The target is a NIPSNAP domain-containing protein from an unclassified Streptomyces, and the sequence used may be a single domain of it. Its binding site spans helices and neighbouring strands, where exposed aromatic side chains lie among charged ones, many of them arginines.

Target sequence: MITCHLRYEIDPRQVSAFEEYVTGWIPIVNRLGGTHHGCFLPSEGANDIAYALFSFPSLAAYESYREAIRRDAEARGLWQLSEQTGCIRRFDRTFLRPVTGVTGARATA

Starting design, a 77-residue minibinder: GELSEEERRRRLREFQKRLRRRDREFMEFERLFRRARRAFKGNPKLGKELERLYLDFFDDDDYPEAKEAIEEILKKR

Backbone model:
């Protein structure tokens, strides 16, 4: 399992457009084989940093997802929204290994 | 049977390097496309050509080719 972490530097005047953008990715990731863990907008502190986090079972699954979104109508609409508003100044994509070590079933006492 | 942990990490590292380059290219293309769209706002013929090229960018893995196409459009008057 691999986890994709996105750190966005956004235009703080375009937070509403960015919220629409990042929210729109949730159903796309989920229907194309991933698990979306959430989007996190600025609240207190810095006003221009946001995050998103999602996972795929393998690198191969993520590669298939990347190919599928190239022609996906909803994904293309979100890229147009980003381009039209300039809500994203830049972003960094990092892959993480999720921590596993707690049993899925609680052992009986 | 399966790839070793070391081989999986190597493949992910190589993939991540390639993807970082494409993420930078995407942001550069987005800025370039916005400039072109703004420059040709009153010209519906060039506006349709830009829309087609925008959709073609996501079908094409070659950012230098997409960049050249936008720059050629920007040279037209």
């Amino acid at each position: 399992m691999i986890t994709c972490h996105l750190r966005y530097e956004i235009d703080p005047r375009q937070v509403s457009a960015f919220e629409e953008y990042v929210t729109g990715w949730i159903p796309i990731v989920n229907r194309l084989g991933g698990t979306h863990h959430g989007c996190f907008l600025p609240s207190e502190g810095a006003n221009d940093i946001a995050y998103a986090l999602f996972s795929f079972p393998s690198l191969a699954a993520y590669e298939s997802y990347r190919e599928a979104i190239r022609r996906d109508a909803e994904a293309r609409g979100l890229w147009q929204l980003s381009e039209q508003t300039g809500c994203i100044r830049r972003f960094d994509r990092t892959f993480l290994r999720p921590v596993t070590g707690v049993t899925g079933a609680r052992a009986t006492a | 049977g399966e790839l070793s942990e070391e081989e999986r990490r190597r493949r992910l590292r190589e993939f991540q390097k390639r993807l970082r380059r494409r993420d930078r290219e995407f942001m550069e293309f987005e800025r370039l496309f916005r400039r072109a769209r703004r420059a040709f706002k009153g010209n519906p013929k060039l506006g349709k050509e830009l829309e087609r090229l925008y959709l073609d960018f996501f079908d094409d893995d070659d950012y230098p080719e997409a960049k050249e196409a936008i720059e050629e459009i920007l040279k037209k008057r």

All structures and binding effects described here are computed, and however plausible, none has been measured. Each trial edits the best design so far, called the parent. Edited positions belong to the binder, and labels such as W79 denote target residues unless marked otherwise.

Trial 1 changes Y to F at position 54, in the binder's second helix. The tyrosine packs against W79, Q80 and E83 and hydrogen bonds to the backbone of W79 and Q80. The edit is predicted to be neutral, and the parent stays. Phenylalanine keeps only the W79 packing, so the hydroxyl appears dispensable.

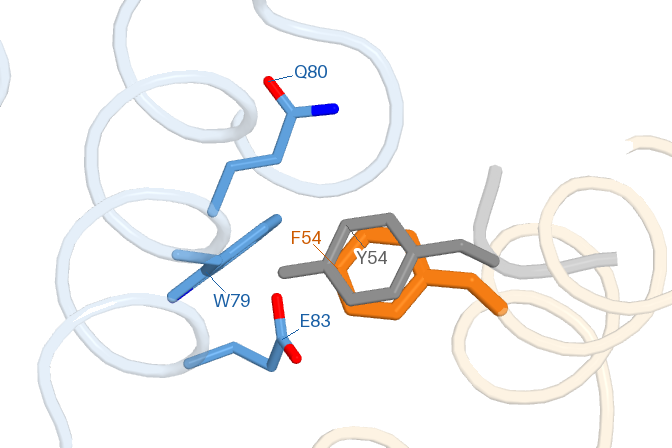
Y to F at position 54 beside W79, Q80 and E83, with the old side chain gray, the new one orange and target residues blue. The close-ups each come from a single predicted structure, whose polar contacts are dashed; only those that persist from model to model count as bonds in the text.

Trial 2 makes R to K at position 37, in the first helix, and D to E at loop position 61. The original residues form salt bridges with E83 and R70, respectively. Predicted affinity falls. Both bridges survive and the glutamate adds packing on R70, so the contacts do not explain the loss.

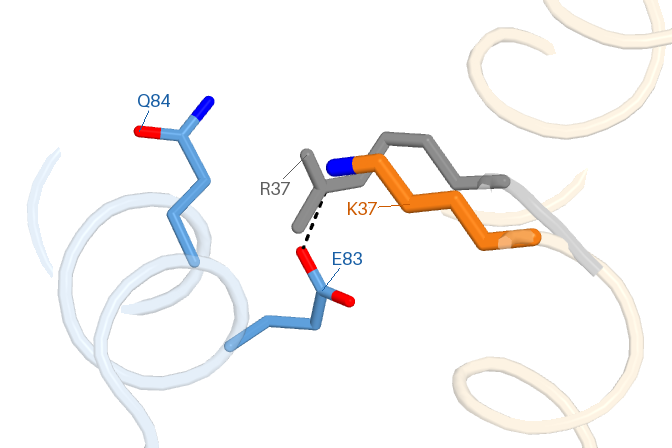
R to K at position 37, with E83 and Q84.

Trial 3 combines L to Q at position 12, which packs on I2 and F95, with R to Y at position 37, the partner of E83. The result is a large predicted loss, with no reliable binding mode. Removing either a hydrophobic contact or a charge pair could be responsible.

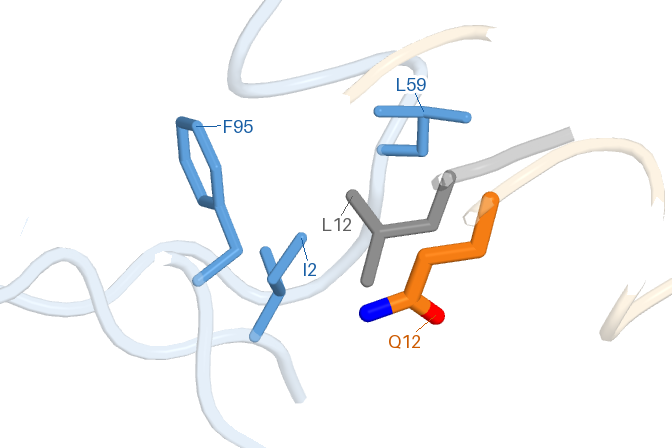
L to Q at position 12, with I2, L59 and F95.

Trial 4 introduces E to Q at position 51, which has no stable contact, and F to L at position 58, which packs on W79 and hydrogen bonds to R70 through its backbone. Both are predicted to be tolerated, without displacing the parent. The glutamine grazes Q80 and the leucine lies against R76 and W79, suggesting that covering W79 here needs no aromatic ring.

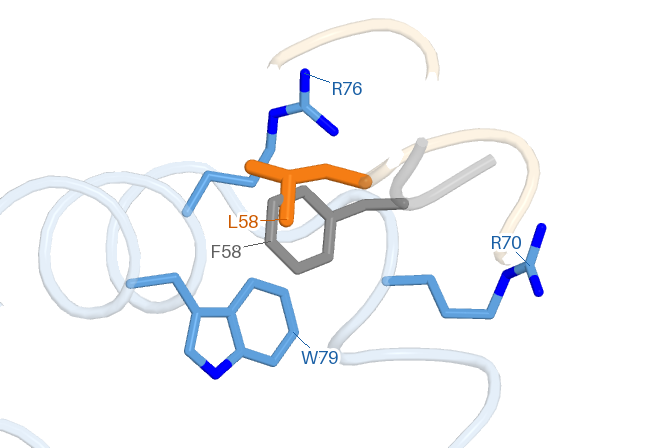
F to L at position 58, with R70, R76 and W79.

Trial 5 pairs E to Q at position 51 with F to L at position 33, where the ring rests on E83. Predicted affinity is essentially unchanged, and the parent is retained. Leucine also rests on E83, so a smaller nonpolar group seems sufficient.

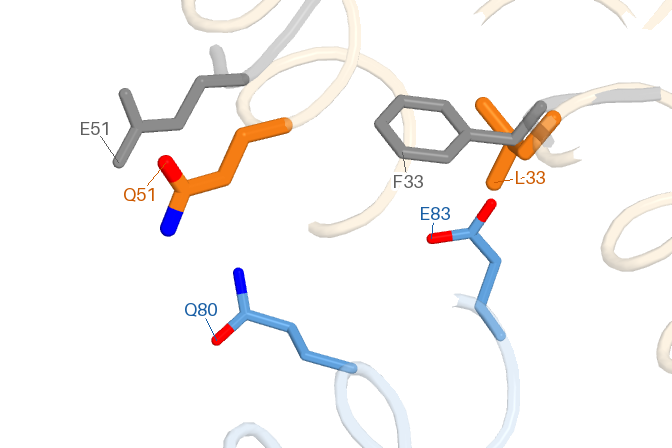
F to L at position 33 and E to Q at position 51, with Q80 and E83.

Trial 6 changes F to H at position 57, a second-helix residue with no lasting target contact. The modelled interface deteriorates. Histidine makes no steady contact either, but binder Y54 loses its hydrogen bond to W79, binder F58 its bond to R70, and binder L19 its packing on Y62. The phenylalanine may support the arrangement of the binder's helices.

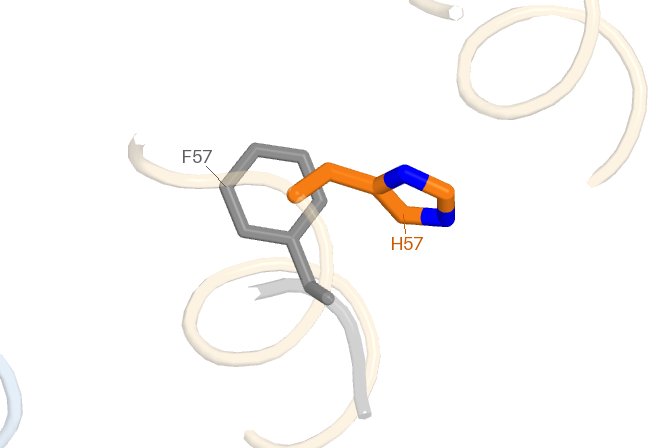
F to H at position 57, with no target residue near enough to be drawn.

Trial 7 makes Q to H at position 16, M to I at position 27, F to L at position 33 and F to H at position 58. The old residues pack, in order, on F95, on I88 and F91, on E83, and on W79. This set gives a predicted gain and becomes the parent. All that packing persists, while histidine 16 adds a hydrogen bond to the R93 backbone and isoleucine 27 reaches R90. Histidine 58 lacks the backbone bond to R70. Closer engagement of the target's strands may explain the gain, although no edit is isolated.

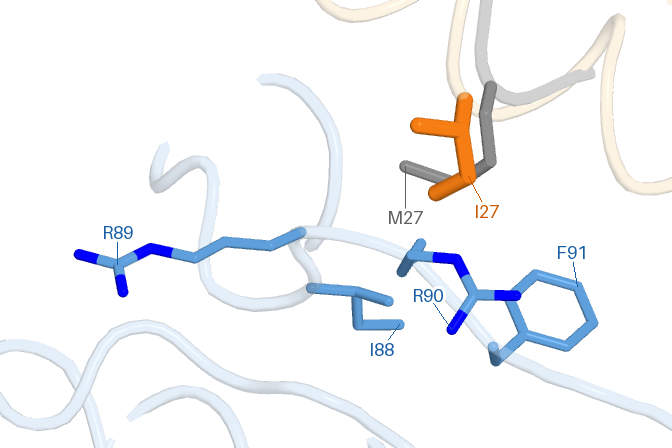
M to I at position 27, with I88, R89, R90 and F91.

Trial 8 combines R to H at position 11, E to M at position 30, Y to F at position 54 and H to L at position 58. The arginine only brushes L59, the glutamate hydrogen bonds to S82 and the E83 backbone, and the other two pack on W79, with the tyrosine also bonding to its backbone. The modelled interface holds level, so the parent stands. Histidine 11 now packs on L59, methionine on W79 and E83, phenylalanine on Q80 and E83, and leucine on R76 and W79. Added packing may offset the lost hydrogen bonds.

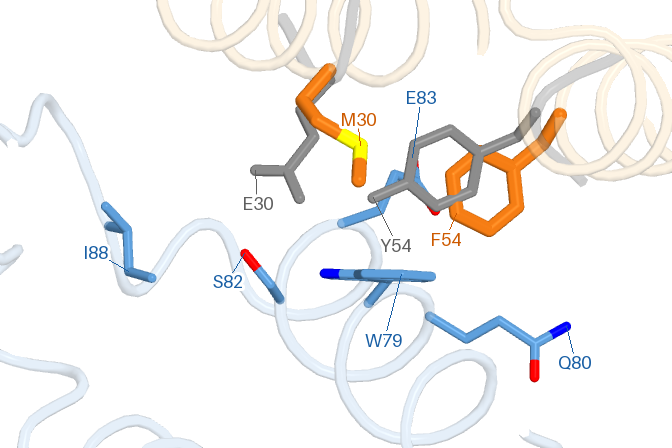
E to M at position 30 and Y to F at position 54, with W79, Q80, S82 and E83.

Trial 9 makes F to Y at position 15, D to Q at position 23, E to M at position 30 and D to S at position 61. The phenylalanine sits among L59, Y62, E63 and F95, the glutamate bonds to S82, and the aspartates pair with R93 and R70. Predicted affinity falls sharply, and the binder cannot be placed with confidence. Methionine 30 was accommodated in trial 8, which points toward the added hydroxyl or the removed acids.

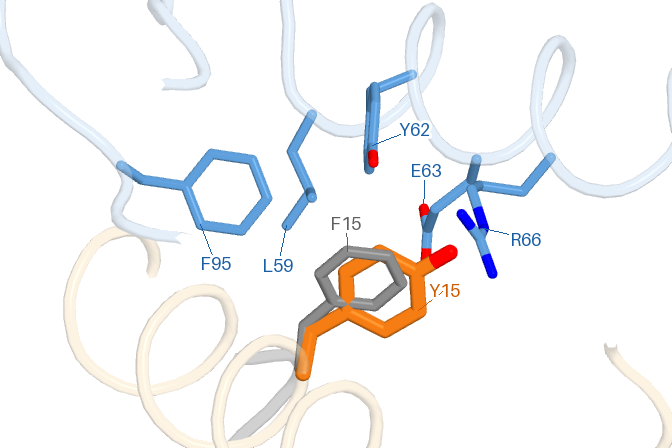
F to Y at position 15, overlaid on the parent's pose, with L59, Y62, E63 and F95.

Trial 10 changes L to D at position 55, which packs on R76 and Q80. Predicted binding barely moves, and the edit is not kept. Aspartate makes only marginal contact with R76, implying that the leucine's packing contributes little.

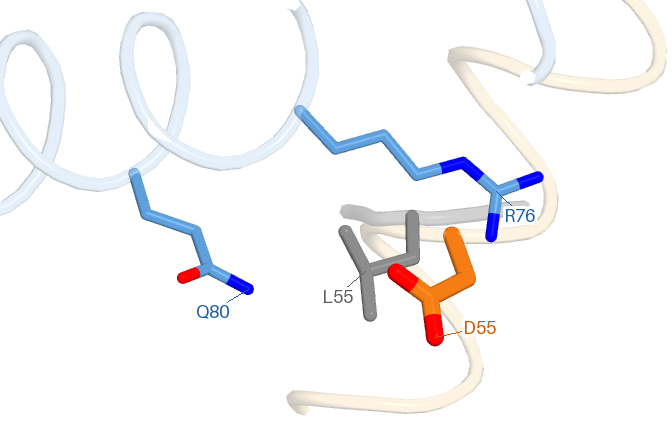
L to D at position 55, with R76 and Q80.

Trial 11 introduces D to R at position 23, which packs on F91 and pairs with R93, and L to Q at position 55, beside R76 and Q80. The pair is predicted to be severely damaging, leaving no dependable pose. Since position 55 accepted aspartate, the likelier cause is a positive charge facing R93.

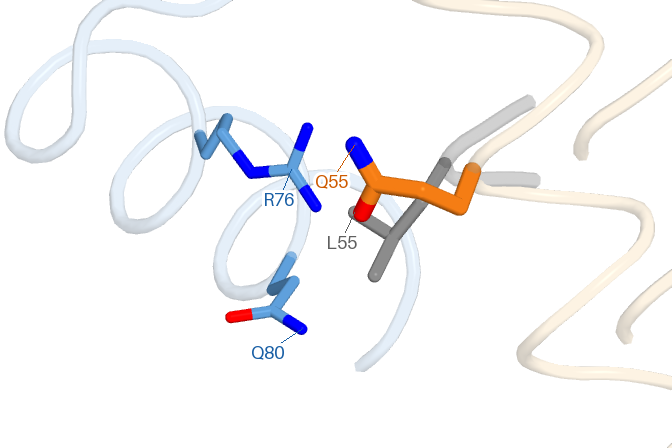
L to Q at position 55, overlaid on the parent's pose, with R76 and Q80.

Trial 12 makes F to K at position 15, in the patch around Y62 and F95, and R to D at position 34, which touches G86. A large predicted loss follows, and the complex is not confidently modelled. Lysine would bring a charge into a largely nonpolar patch, while aspartate could repel nearby E83.

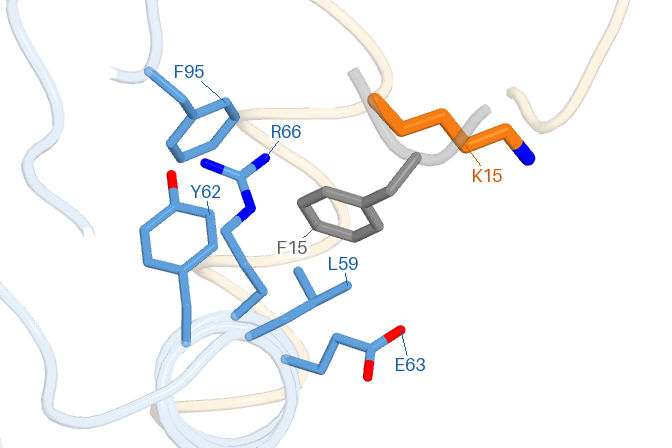
F to K at position 15, overlaid on the parent's pose, with L59, Y62, E63 and F95.

Trial 13 combines H to I at position 16, L to R at position 33, H to Y at position 58 and D to W at position 59. These residues contact R93 and F95, E83, W79, and R70 and R71, respectively. Predicted affinity drops steeply, with no trustworthy placement. Isoleucine cannot make the histidine's side-chain hydrogen bonds and the larger rings may crowd the site, but the effects cannot be separated.

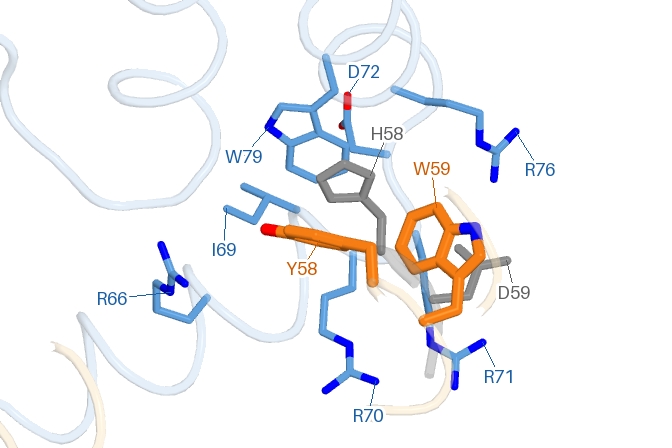
D to W at position 59 and H to Y at position 58, with R70, R71, R76 and W79.

Trial 14 makes L to Q at position 19, R to M at position 22, F to V at position 26 and R to Q at position 34. The leucine packs on Y62, R93 and F95, and the phenylalanine on W79 and F91. Arginine 22 lies near the like-charged R66, and arginine 34 touches G86. The modelled interface deteriorates greatly. Glutamine 19 hydrogen bonds to R66 and methionine packs on it, but valine has no steady contact and glutamine 34 scarcely reaches E83. Binder H16 also loses its bond to R93. Lost hydrophobic packing probably outweighs the relief of repulsion.

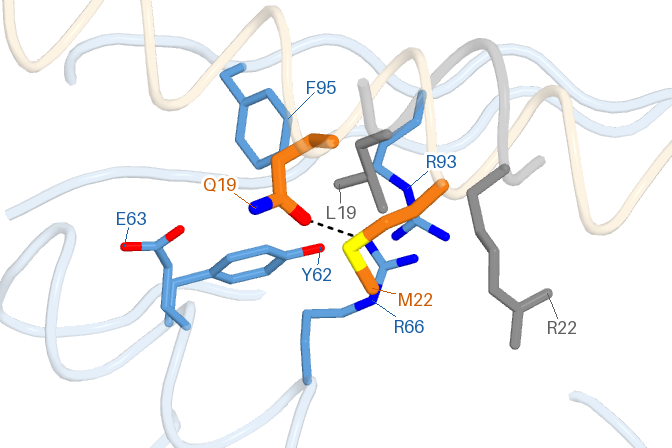
L to Q at position 19 and R to M at position 22, with Y62, R66, R93 and F95.

Trial 15 changes E to Q at position 30, the hydrogen-bond partner of S82, and H to F at position 58, on W79. The predicted effect is negligible, and the parent remains. Glutamine keeps the S82 bond, which apparently needs no charge. Phenylalanine restores the backbone bond to R70 without evident benefit.

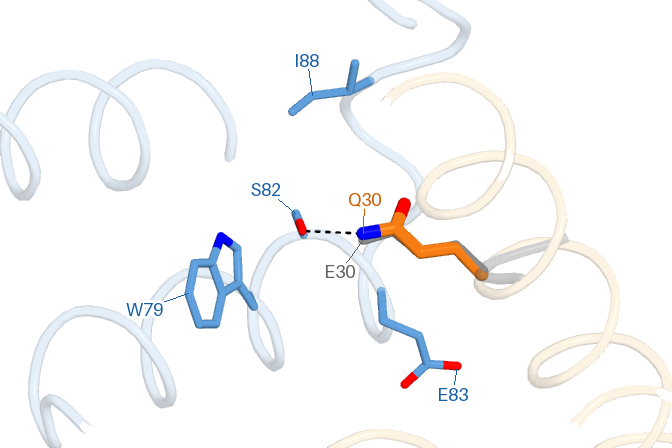
E to Q at position 30, with W79, S82 and E83.

Trial 16 introduces I to K at position 27, R to M at position 37, Y to N at position 54 and D to K at position 61. The isoleucine packs on I88, R90 and F91, the tyrosine lies on W79 and E83, and the charged residues pair with E83 and R70. The set is predicted to be highly damaging and yields no credible pose. Lysines near target arginines, lost salt bridges and reduced packing could all contribute.

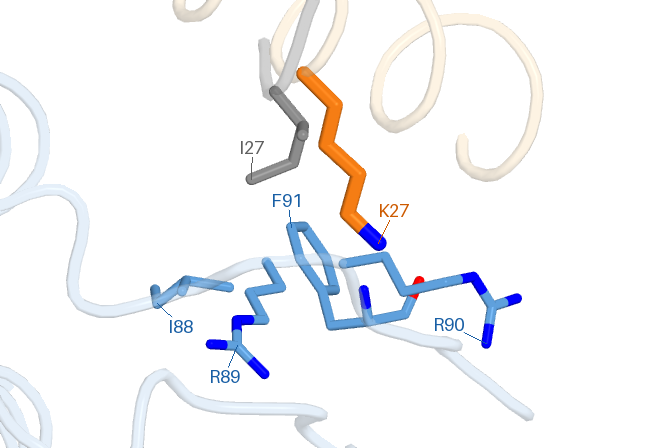
I to K at position 27, overlaid on the parent's pose, with I88, R89, R90 and F91.

Trial 17 makes F to W at position 26, against W79 and F91, and L to W at position 33, against E83. The outcome is a predicted loss. Tryptophan 33 still touches E83, but tryptophan 26 finds no stable contact, while binder I27 leaves I88 and binder E30 leaves S82. The extra bulk probably disturbs the seating of the first helix.

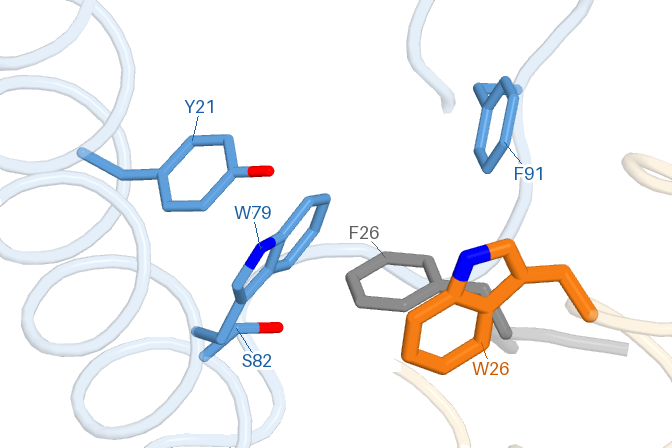
F to W at position 26, with Y21, W79, S82 and F91.

Trial 18 combines R to K at position 31, which hydrogen bonds to the R89 backbone, with D to Q at position 59, which packs on R71 and bonds to R70 through its own backbone. Predicted affinity rises, and both edits are carried forward. Glutamine preserves the aspartate's contacts and lysine hardly touches R89, so the contacts offer no clear explanation.

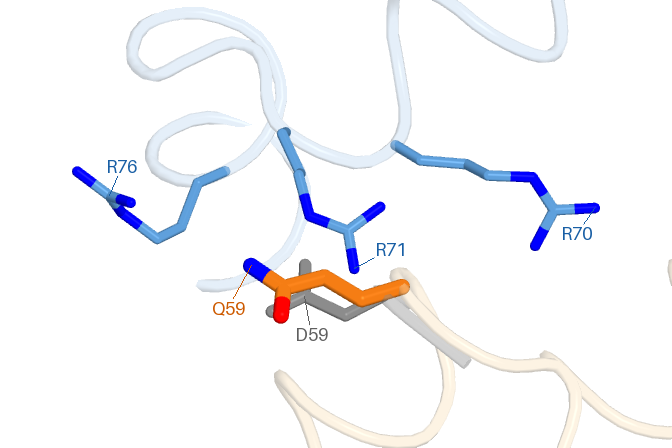
D to Q at position 59, with R70, R71 and R76.

Trial 19 changes Y to F at position 54, where the tyrosine packs on W79 and E83 and bonds to the W79 backbone. The edit is predicted to be advantageous and is adopted. Phenylalanine packs on W79 and Q80, while binder I27 gains contact with R89 and binder R34 a backbone hydrogen bond with E83. The same edit was neutral in trial 1, so its benefit seems to depend on the intervening changes, perhaps through a small shift in seating.

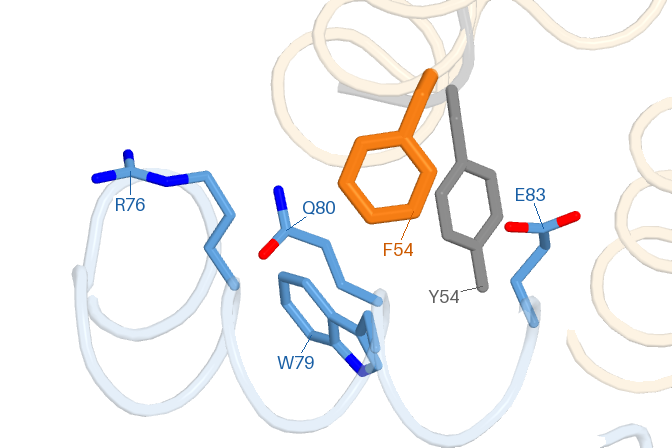
Y to F at position 54, with R76, W79, Q80 and E83.

The best design overall carries the edits of trials 7, 18 and 19. It shows a large predicted gain over the start, and its interface is confidently modelled.

Final sequence: GELSEEERRRRLREFHKRLRRRDREFIEFEKLLRRARRAFKGNPKLGKELERLFLDFHQDDDYPEAKEAIEEILKKR

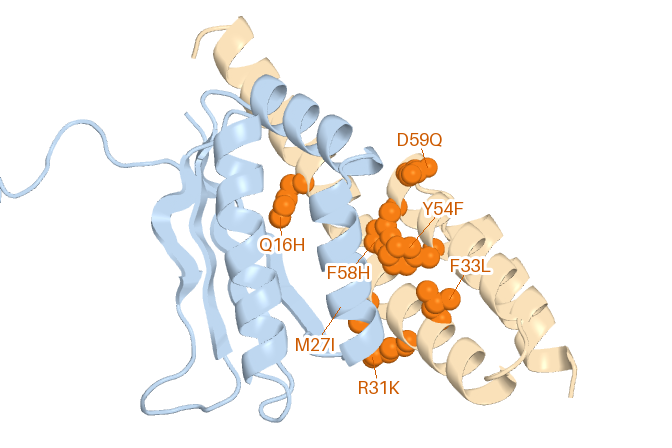
The final complex, with the target pale blue, the binder pale orange and side chains that differ from the start as orange spheres.

The predictions favor a nonpolar face on the first helix: binder L12, F15 and L19 around target F95 and Y62, binder F26 against W79 and F91, and binder I27 along I88 to F91. They also favor binder H16 bonding to the R93 backbone, D23 paired with target R93, and R37 paired with target E83. On the second helix, the preferred design has phenylalanine at position 54 against W79, glutamine at 59 beside R70 and R71, and phenylalanine at 57 as probable internal support. Positions 30, 51, 55 and 58 allow some variety. Most of this evidence comes from combined edits, but it argues against polar or charged replacements in the nonpolar face, a much smaller or larger residue at position 26, and positive charges facing the target's arginines.